The target is a DNA binding HTH domain-containing protein from Sorangium cellulosum, or possibly one domain of it: MGGMGETSPGRAPPPPPPSSDRRVETSLDAHKASERERILVALSSCNWNRVKAAQVVGLPRRTFYRRLKEYGIQ

The starting binder is a nanobody of 122 residues: QVQLQESGGGSVQAGGSLKLSCAASGRNFVILNMGWFRQAPGQDREFVATISLGGGTDYADSVKGRFTISRDNAKNTGYLQMNSLKPEDTAVYYCAAIALLLGEGHYAELYWGQGTQVTVSS

This is the structural model for those sequences.
């Protein structure tokens, strides 16, 4: 049940925190929750340098930016 | 969980200054990274500045030399000093923080403030 509601870039911050424990979600939702956390850790360690963070998580830059939008991170 | 409360927004004439604050509150957390983003009407949200736990900073090119980000770790509060403001700086400014939550099993989470309006008139 990952948050897949973002429809365009530049929107206001995402809605409220997860309504349920992400660890009880489906296998796809568990993967997305784990990926989202890895992205946040990478952004923190790279001081929000998105190009470097993409390299740290091992995603192509275009895919990384799409994930930022999908996960409400921008 | 963590809550972020922004303050310090307002209206100022071009060339003026404002200082924004972002206070983080909650239990059992460490702010790993704190930053400011802004969004003008009809535009995408734009990165402004960021500061790491260790004090490293980075800035958008459009604000370098005019804006200074800082943090007071004892107060869990970040600041954005904005000098030499221009009408182009008019936007809603959002504080964001990546926090490590220290409950059972540590994990990182992103928190956003509600935003504070900054208006710079010529």
């Amino acid at each position: 049940m990952g948050g897949m509601g973002e429809t365009s870039p530049g929107r206001a911050p995402p809605p409220p925190p997860p309504s349920s424990d992400r660890r009880v979600e489906t296998s796809l939702d568990a993967h997305k929750a784990s990926e989202r956390e890895r992205i946040l850790v990478a952004l923190s360690s790279c001081n929000w340098n998105r190009v470097k963070a993409a390299q740290v998580v091992g995603l192509p830059r275009r895919t990384f930016y799409r994930r930022l939008k999908e996960y409400g991170i921008q | 969980q963590v809550q972020l409360q922004e303050s310090g927004g307002g209206s100022v004439q071009a060339g003026g200054s404002l200082k924004l604050s972002c206070a983080a509150s909650g239990r059992n957390f460490v702010i790993l990274n704190m930053g400011w983003f802004r969004q003008a009407p009809g535009q995408d949200r734009e990165f402004v500045a960021t500061i790491s736990l260790g004090g490293g900073t980075d800035y958008a090119d459009s604000v370098k030399g005019r804006f200074t980000i800082s943090r007071d770790n004892a107060k869990n509060t970040g600041y954005l000093q904005m000098n030499s403001l221009k009408p182009e700086d008019t936007a809603v400014y959002y504080c964001a923080a990546i926090a490590l939550l220290l409950g059972e099993g540590h994990y990182a989470e992103l928190y956003w403030g509600q935003g504070t309006q900054v208006t710079v008139s010529s």

The site centers on a target helix carrying Arg36, Glu37, Leu40, Val41, Leu43 and Ser44, together with loop residues Asn47, Trp48 and Ile73. The nanobody's CDR3 loop meets the helix, Trp48 and Ile73, while CDR1 and CDR2 gather around Ser44, Asn47 and Trp48. Numbering runs sequentially along each chain, with no antibody scheme applied.

Each step makes one or more replacements in the parent, the best design so far. Every structure and binding outcome here is computed, not measured.

## Step 1: Alanine at 110

Is p.Leu110Ala, in CDR3, an improvement or a regression from the starting design? A large predicted regression. Binder Leu110 nestles against target Leu40, Trp48 and Ile73, whereas the alanine variant has no reliable docked position. A lone methyl group is probably too small to fill this hydrophobic patch.

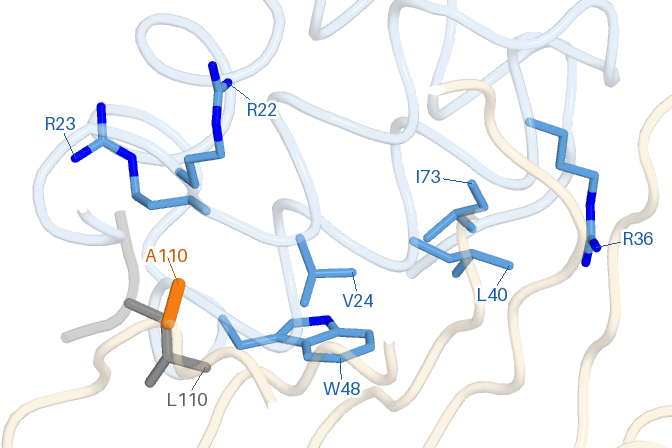
The p.Leu110Ala replacement, with the old side chain gray, the new one orange, and target residues including Leu40, Trp48 and Ile73 blue. Each close-up shows one of several predicted models, with close polar atoms joined by dashes; only those that persist from model to model count as bonds in the text.

## Step 2: Methionine at 110

How does p.Leu110Met affect binding strength? Predicted strength decreases. Methionine reaches target Leu40, Trp48 and Ile73 just as leucine does, so the contacts alone don't explain the loss. Its flexible, unbranched chain may fit less snugly.

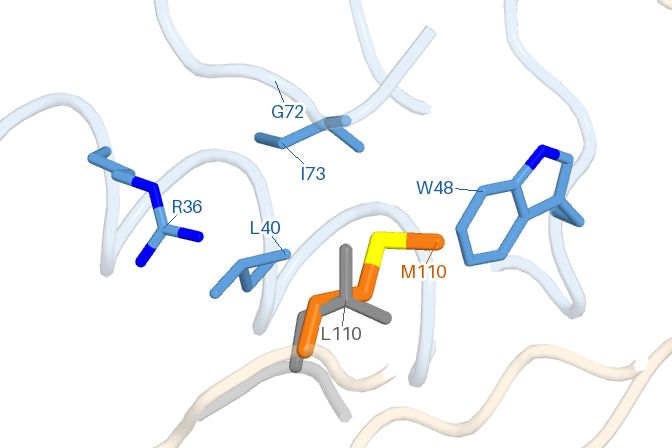
The p.Leu110Met replacement beside target Leu40, Trp48 and Ile73.

## Step 3: Three neighbors in CDR3

Do p.Ala108Leu, p.Glu109Asp and p.Leu110Asp together do anything to binding? Yes, they are predicted to weaken it greatly. In the parent, Ala108 makes a backbone hydrogen bond to target Glu37, Glu109 forms a salt bridge with target Arg36, and Leu110 fills the hydrophobic patch. The variant cannot be placed with confidence. Burying aspartate's charge at 110 is a plausible cause, though no replacement is isolated.

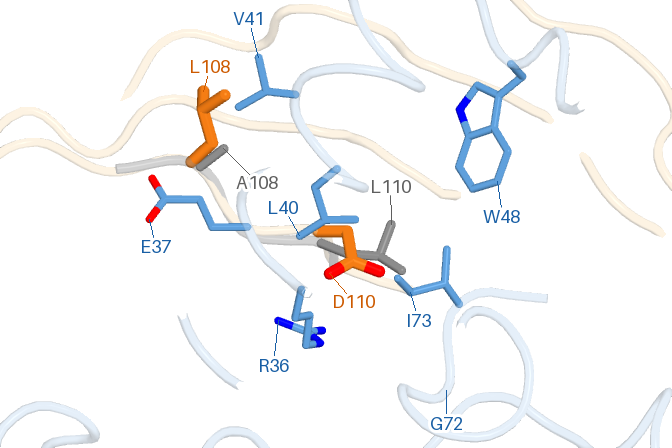
The p.Leu110Asp and p.Ala108Leu replacements near target Glu37, Leu40, Val41 and Trp48.

## Step 4: Valine at 108

What's the binding verdict on p.Ala108Val? Favorable: stronger predicted binding. Valine keeps alanine's backbone hydrogen bond to target Glu37 and adds packing against Glu37, Leu40 and Val41. The binder shifts, and its Ile98 leaves target Leu40. The two extra methyl groups seem to cover the helix better, and this variant becomes the parent.

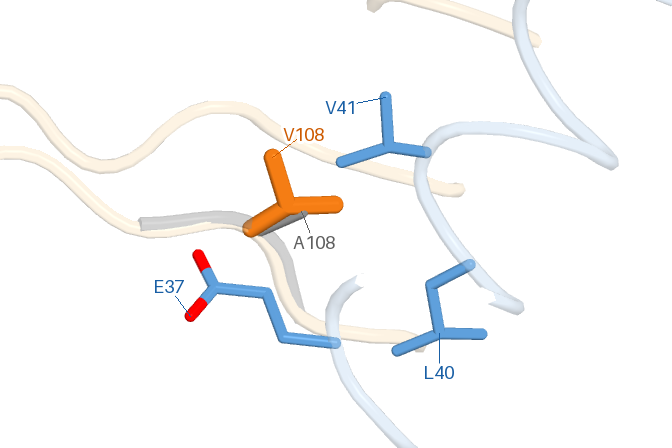
The p.Ala108Val replacement with target Glu37, Leu40 and Val41.

## Step 5: Glycine at 28

Is p.Asn28Gly an improvement or a regression? Neither; it is predicted to perform on par. Although the pose moves, neither residue at this CDR1 position makes lasting contact with the target, which probably explains the indifference. The parent keeps Asn28.

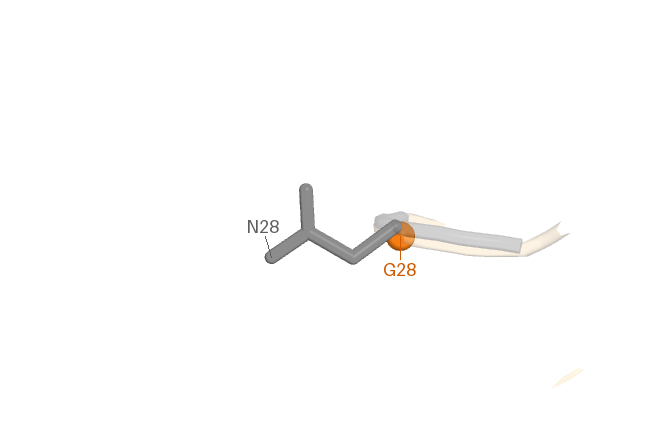
The p.Asn28Gly replacement, with no target residue near enough to draw.

## Step 6: Aspartate at 52

What impact does p.Ser52Asp have? Modelled binding strength is about the same. In CDR2, Ser52 only grazes target Asn47, while aspartate, in a shifted pose, rests against it and makes a backbone hydrogen bond to it. The added contacts bring no clear gain, so Ser52 stays.

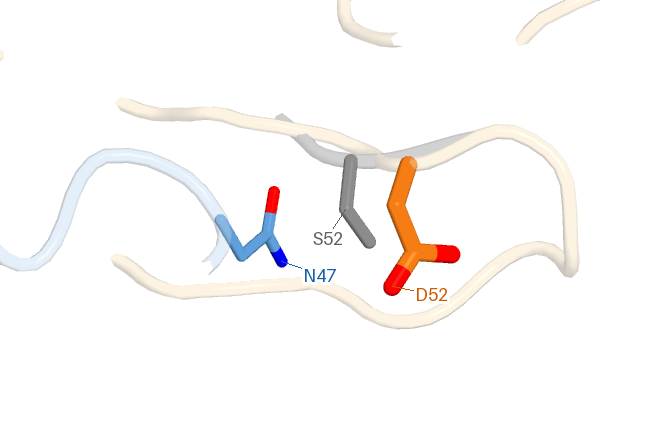
The p.Ser52Asp replacement next to target Asn47.

## Step 7: Positions 51, 109 and 111

Does combining p.Ile51Asn, p.Glu109Tyr and p.Tyr111Phe change binding at all? Yes, predicted binding is far weaker. The parent's Ile51 brushes target Asn47, its Glu109 pairs with target Arg36, and its Tyr111 has no consistent partner. No dependable complex emerges for the variant. Tyrosine lacks the charge for that salt bridge, but a polar residue at 51 could also unsettle CDR2.

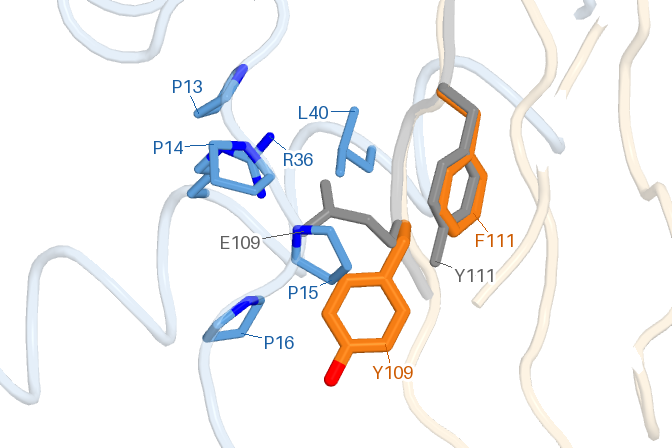
The p.Glu109Tyr and p.Tyr111Phe replacements near target Pro13 to Pro16, Arg36 and Leu40.

## Step 8: Rings in CDR3

What's the verdict on p.Ile98Tyr, p.Val108His and p.Glu109Trp? Unfavorable: much weaker computed binding. Binder Ile98 normally lies against target Leu43, Ser44 and Trp48, with Val108 and Glu109 engaging the helix nearby. The variant's placement is uncertain. Three bulky rings may crowd this surface, and the charge facing target Arg36 is gone too.

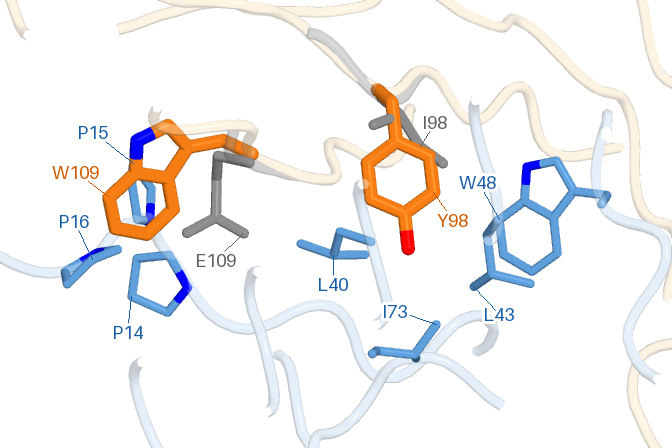
The p.Ile98Tyr and p.Glu109Trp replacements with target Leu40, Leu43, Trp48 and Ile73.

## Step 9: Isoleucine at 50

Is p.Thr50Ile, in CDR2, an improvement or a regression? A predicted improvement. Threonine hydrogen bonds to target Asn47 and touches both Asn47 and Trp48. Isoleucine gives up the bond but keeps the packing, and as the binder shifts, its Asn33 gains hydrogen bonds to the side chain and backbone of target Ser44. A nonpolar neighbor may suit the tryptophan ring better than a hydroxyl does. Ile50 joins Val108 in the parent.

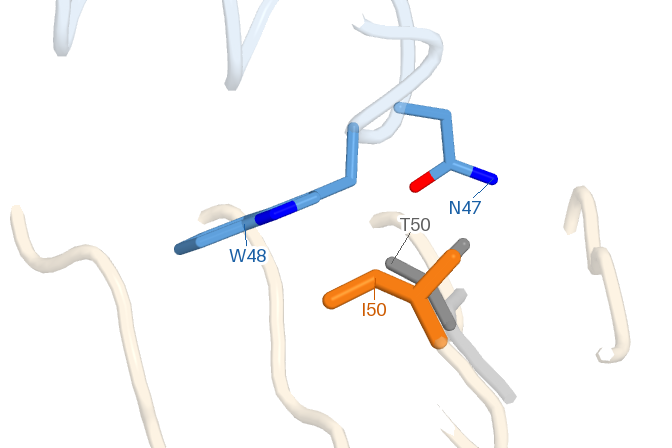
The p.Thr50Ile replacement beside target Asn47 and Trp48.

## Step 10: Phenylalanine at 110

How does p.Leu110Phe affect binding strength? Predicted strength falls sharply. Leucine's fit among target Leu40, Trp48 and Ile73 gives way to an unreliable pose. Phenylalanine is hydrophobic too, but its rigid ring is probably too large for the space.

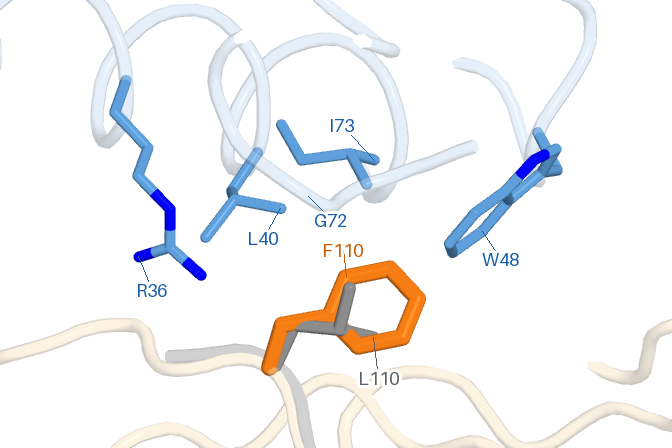
The p.Leu110Phe replacement among target Leu40, Trp48 and Ile73.

## Step 11: Valine at 110

Does p.Leu110Val do anything to binding? Yes, it is expected to weaken it severely, and no convincing pose results. Valine is shorter than leucine and branches closer to the backbone, so it may fall short of target Leu40, Trp48 and Ile73. This patch appears to select for both length and shape.

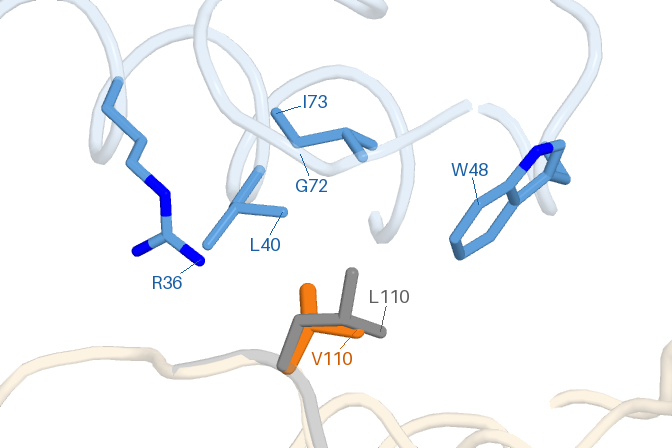
The p.Leu110Val replacement facing target Leu40, Trp48 and Ile73.

## Step 12: Positions 33, 51 and 58

What's the binding verdict on p.Asn33Asp, p.Ile51Leu and p.Asp58Glu? Unfavorable: far weaker predicted binding. In CDR1, Asn33 hydrogen bonds to target Ser44 and Asn47, while binder Ile51 and Asp58 only skim Asn47. The variant finds no trustworthy position. Aspartate lacks asparagine's hydrogen bond donor, which could break that network, although the other replacements may contribute.

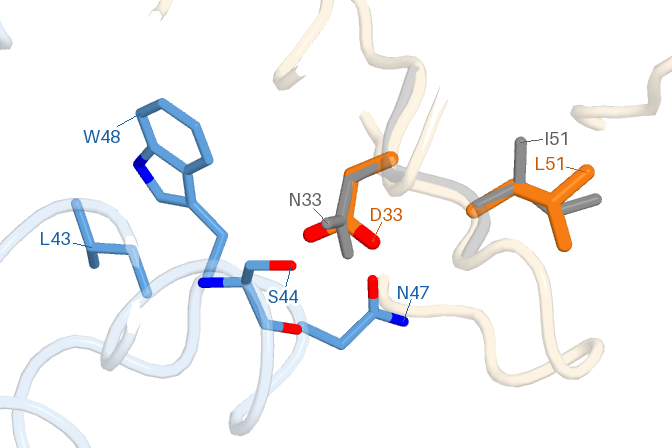
The p.Asn33Asp and p.Ile51Leu replacements near target Leu43, Ser44, Asn47 and Trp48.

## Step 13: Positions 52, 107 and 109

Do p.Ser52His, p.Tyr107Arg and p.Glu109Asp amount to an improvement or a regression? A large modelled regression, with no secure pose. The parent's Ser52 and Tyr107 lightly touch target Asn47 and Glu37, respectively, and its Glu109 bridges to target Arg36. The shorter acid may not reach, or histidine may crowd the target loop; this step cannot separate the causes.

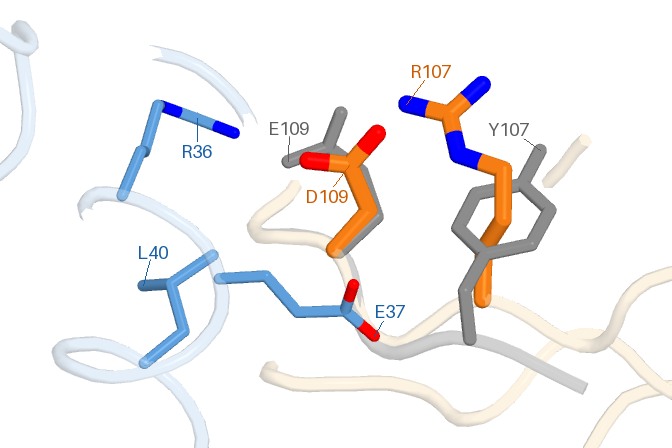
The p.Glu109Asp and p.Tyr107Arg replacements with target Arg36, Glu37 and Leu40.

## Step 14: Proline at 52

What does p.Ser52Pro do to binding strength? Computed strength drops steeply. Serine's faint contact with target Asn47 hardly explains why the variant cannot be docked reliably. Proline restricts the backbone and removes its amide hydrogen, so it may distort CDR2.

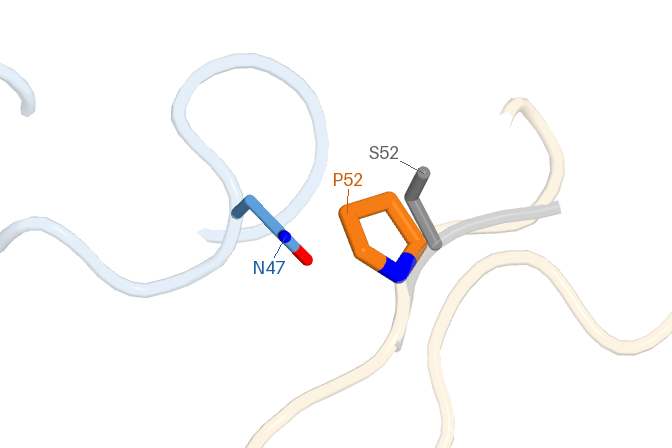
The p.Ser52Pro replacement beside target Asn47.

## Step 15: Valine at 50

Does p.Ile50Val change binding at all? Not really; it is predicted to be neutral. Valine sits against target Asn47 and Trp48 as isoleucine does, though the pose shifts and binder Val108 loses touch with target Leu40. Either branched, nonpolar side chain seems adequate here. The parent retains Ile50.

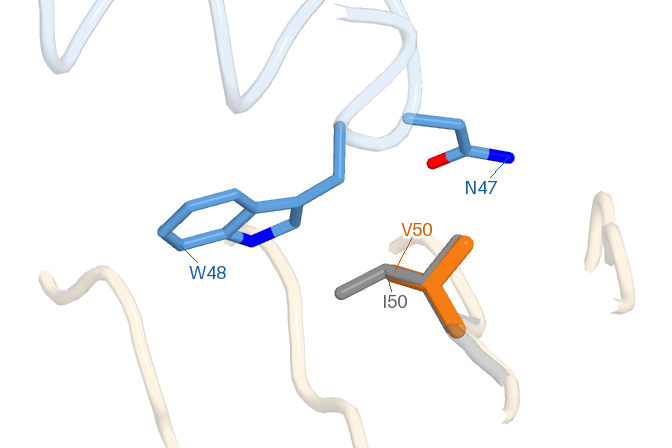
The p.Ile50Val replacement with target Asn47 and Trp48.

## Step 16: Tyrosine at 52

What's the verdict on p.Ser52Tyr? Unfavorable: much weaker expected binding. Where serine just reaches target Asn47, tyrosine leaves the whole pose in doubt. There is probably too little room for a ring beside the target loop. Even a position with little contact can have strict limits.

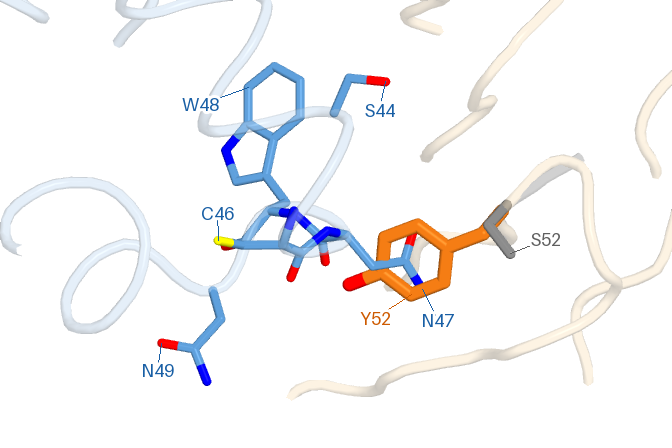
The p.Ser52Tyr replacement near target Ser44 and Cys46 to Asn49.

## Step 17: Positions 29, 33 and 107

Is the variant with p.Phe29Val, p.Asn33Ser and p.Tyr107Arg an improvement or a regression? A large predicted regression. Binder position 29 still lacks a steady partner, and 107 still grazes target Glu37. Ser33 keeps a hydrogen bond and packing with target Ser44 but loses asparagine's bonds to that residue's backbone and to Asn47.

In the shifted pose, binder Phe47 meets target Trp48 and binder Ile98 regains target Leu40, without making up the loss. The thinner network at 33 is a likely cause, but it is not tested alone.

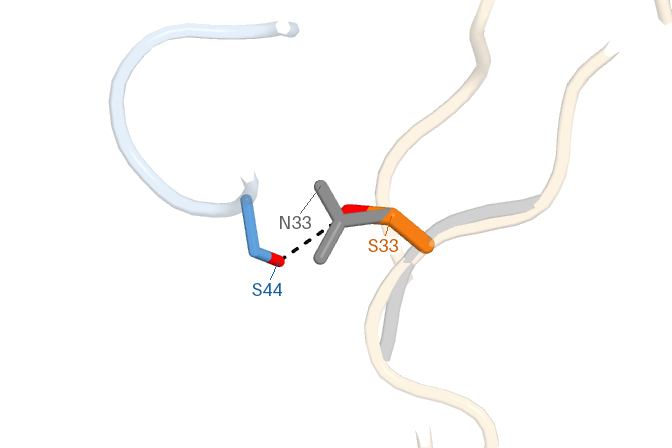
The p.Asn33Ser replacement next to target Ser44.

## Step 18: Positions 57, 58 and 106

How do p.Thr57Ser, p.Asp58Gln and p.His106Lys affect binding strength? Predicted strength decreases greatly. The parent's Thr57 and Asp58 make only glancing contact with target Asn47, and its His106 has no regular target partner. These sparse contacts don't explain why the variant lacks a credible pose.

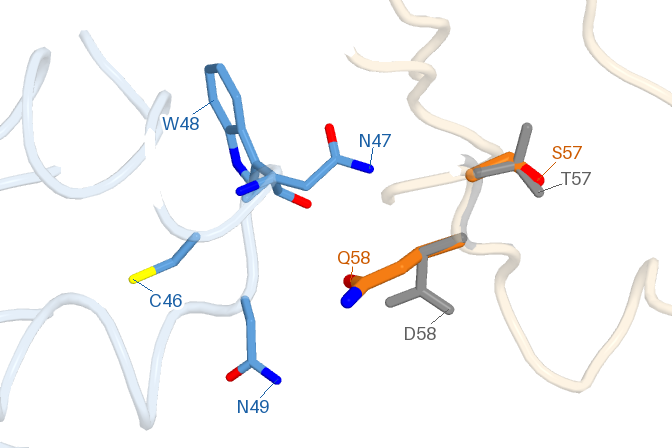
The p.Asp58Gln and p.Thr57Ser replacements beside target Cys46 to Asn49.

## Step 19: Positions 32, 52 and 58

Do p.Leu32Lys, p.Ser52Asp and p.Asp58Asn do anything to binding? Yes, they are predicted to strengthen it, and all three are kept. In CDR1, Lys32 only brushes target Ser44, as leucine does. In CDR2, two marginal contacts with target Asn47 become firmer: Asp52 leans on it, and Asn58 hydrogen bonds to its backbone.

In the binder's framework, Asp44 gains a salt bridge with target Lys69 and Phe47 settles against target Trp48, which binder Leu110 no longer touches. Since Asp52 alone is neutral in an earlier parent, the new amide donor at 58 is a tempting explanation, but the gain belongs to the combination.

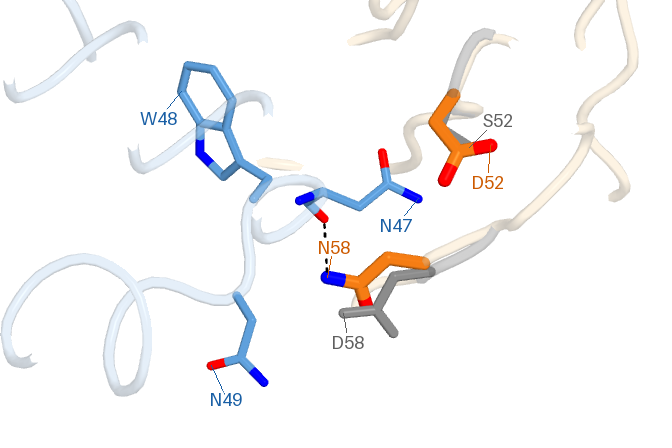
The p.Asp58Asn and p.Ser52Asp replacements with target Asn47, Trp48 and Asn49.

## What this target wants

The best design carries p.Leu32Lys, p.Thr50Ile, p.Ser52Asp, p.Asp58Asn and p.Ala108Val. Its interface is confidently modelled, and its predicted binding is far better than the starting nanobody's.

Its sequence is: QVQLQESGGGSVQAGGSLKLSCAASGRNFVIKNMGWFRQAPGQDREFVAIIDLGGGTNYADSVKGRFTISRDNAKNTGYLQMNSLKPEDTAVYYCAAIALLLGEGHYVELYWGQGTQVTVSS

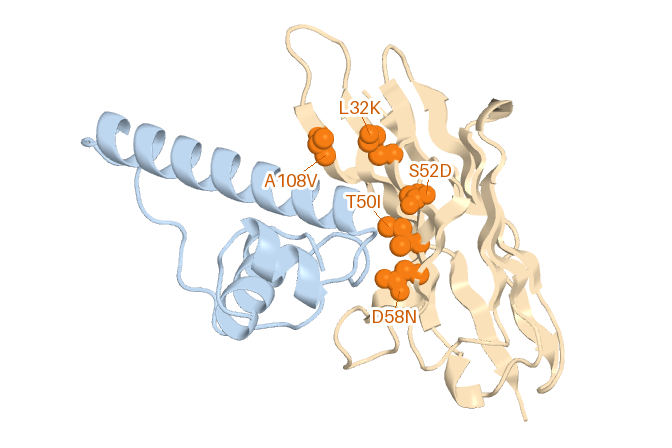
The whole final complex, with the target pale blue, the binder pale orange and side chains that differ from the start as orange spheres.

Along the target helix, the predictions favor moderately sized, branched hydrophobic side chains in CDR3. Binder Leu110, against target Leu40 and Ile73, outperforms every alternative tried, and Val108 covers target Leu40 and Val41 better than alanine. Binder Ile98 and the salt bridge from Glu109 to target Arg36 look worth keeping, though both positions are changed only in combinations.

Around target Ser44, Asn47 and Trp48, the predictions favor isoleucine or valine at binder position 50, with framework Phe37 and Phe47 also lining the tryptophan. Binder Asn33, Asn58 and the Gly56 backbone supply hydrogen bonds, and position 52 accepts a small polar residue, serine or aspartate.

They argue against shrinking or enlarging binder Leu110 and against proline or tyrosine at 52. With less certainty, they also discourage crowding CDR3 with rings, replacing Glu109 or giving up the amide of Asn33.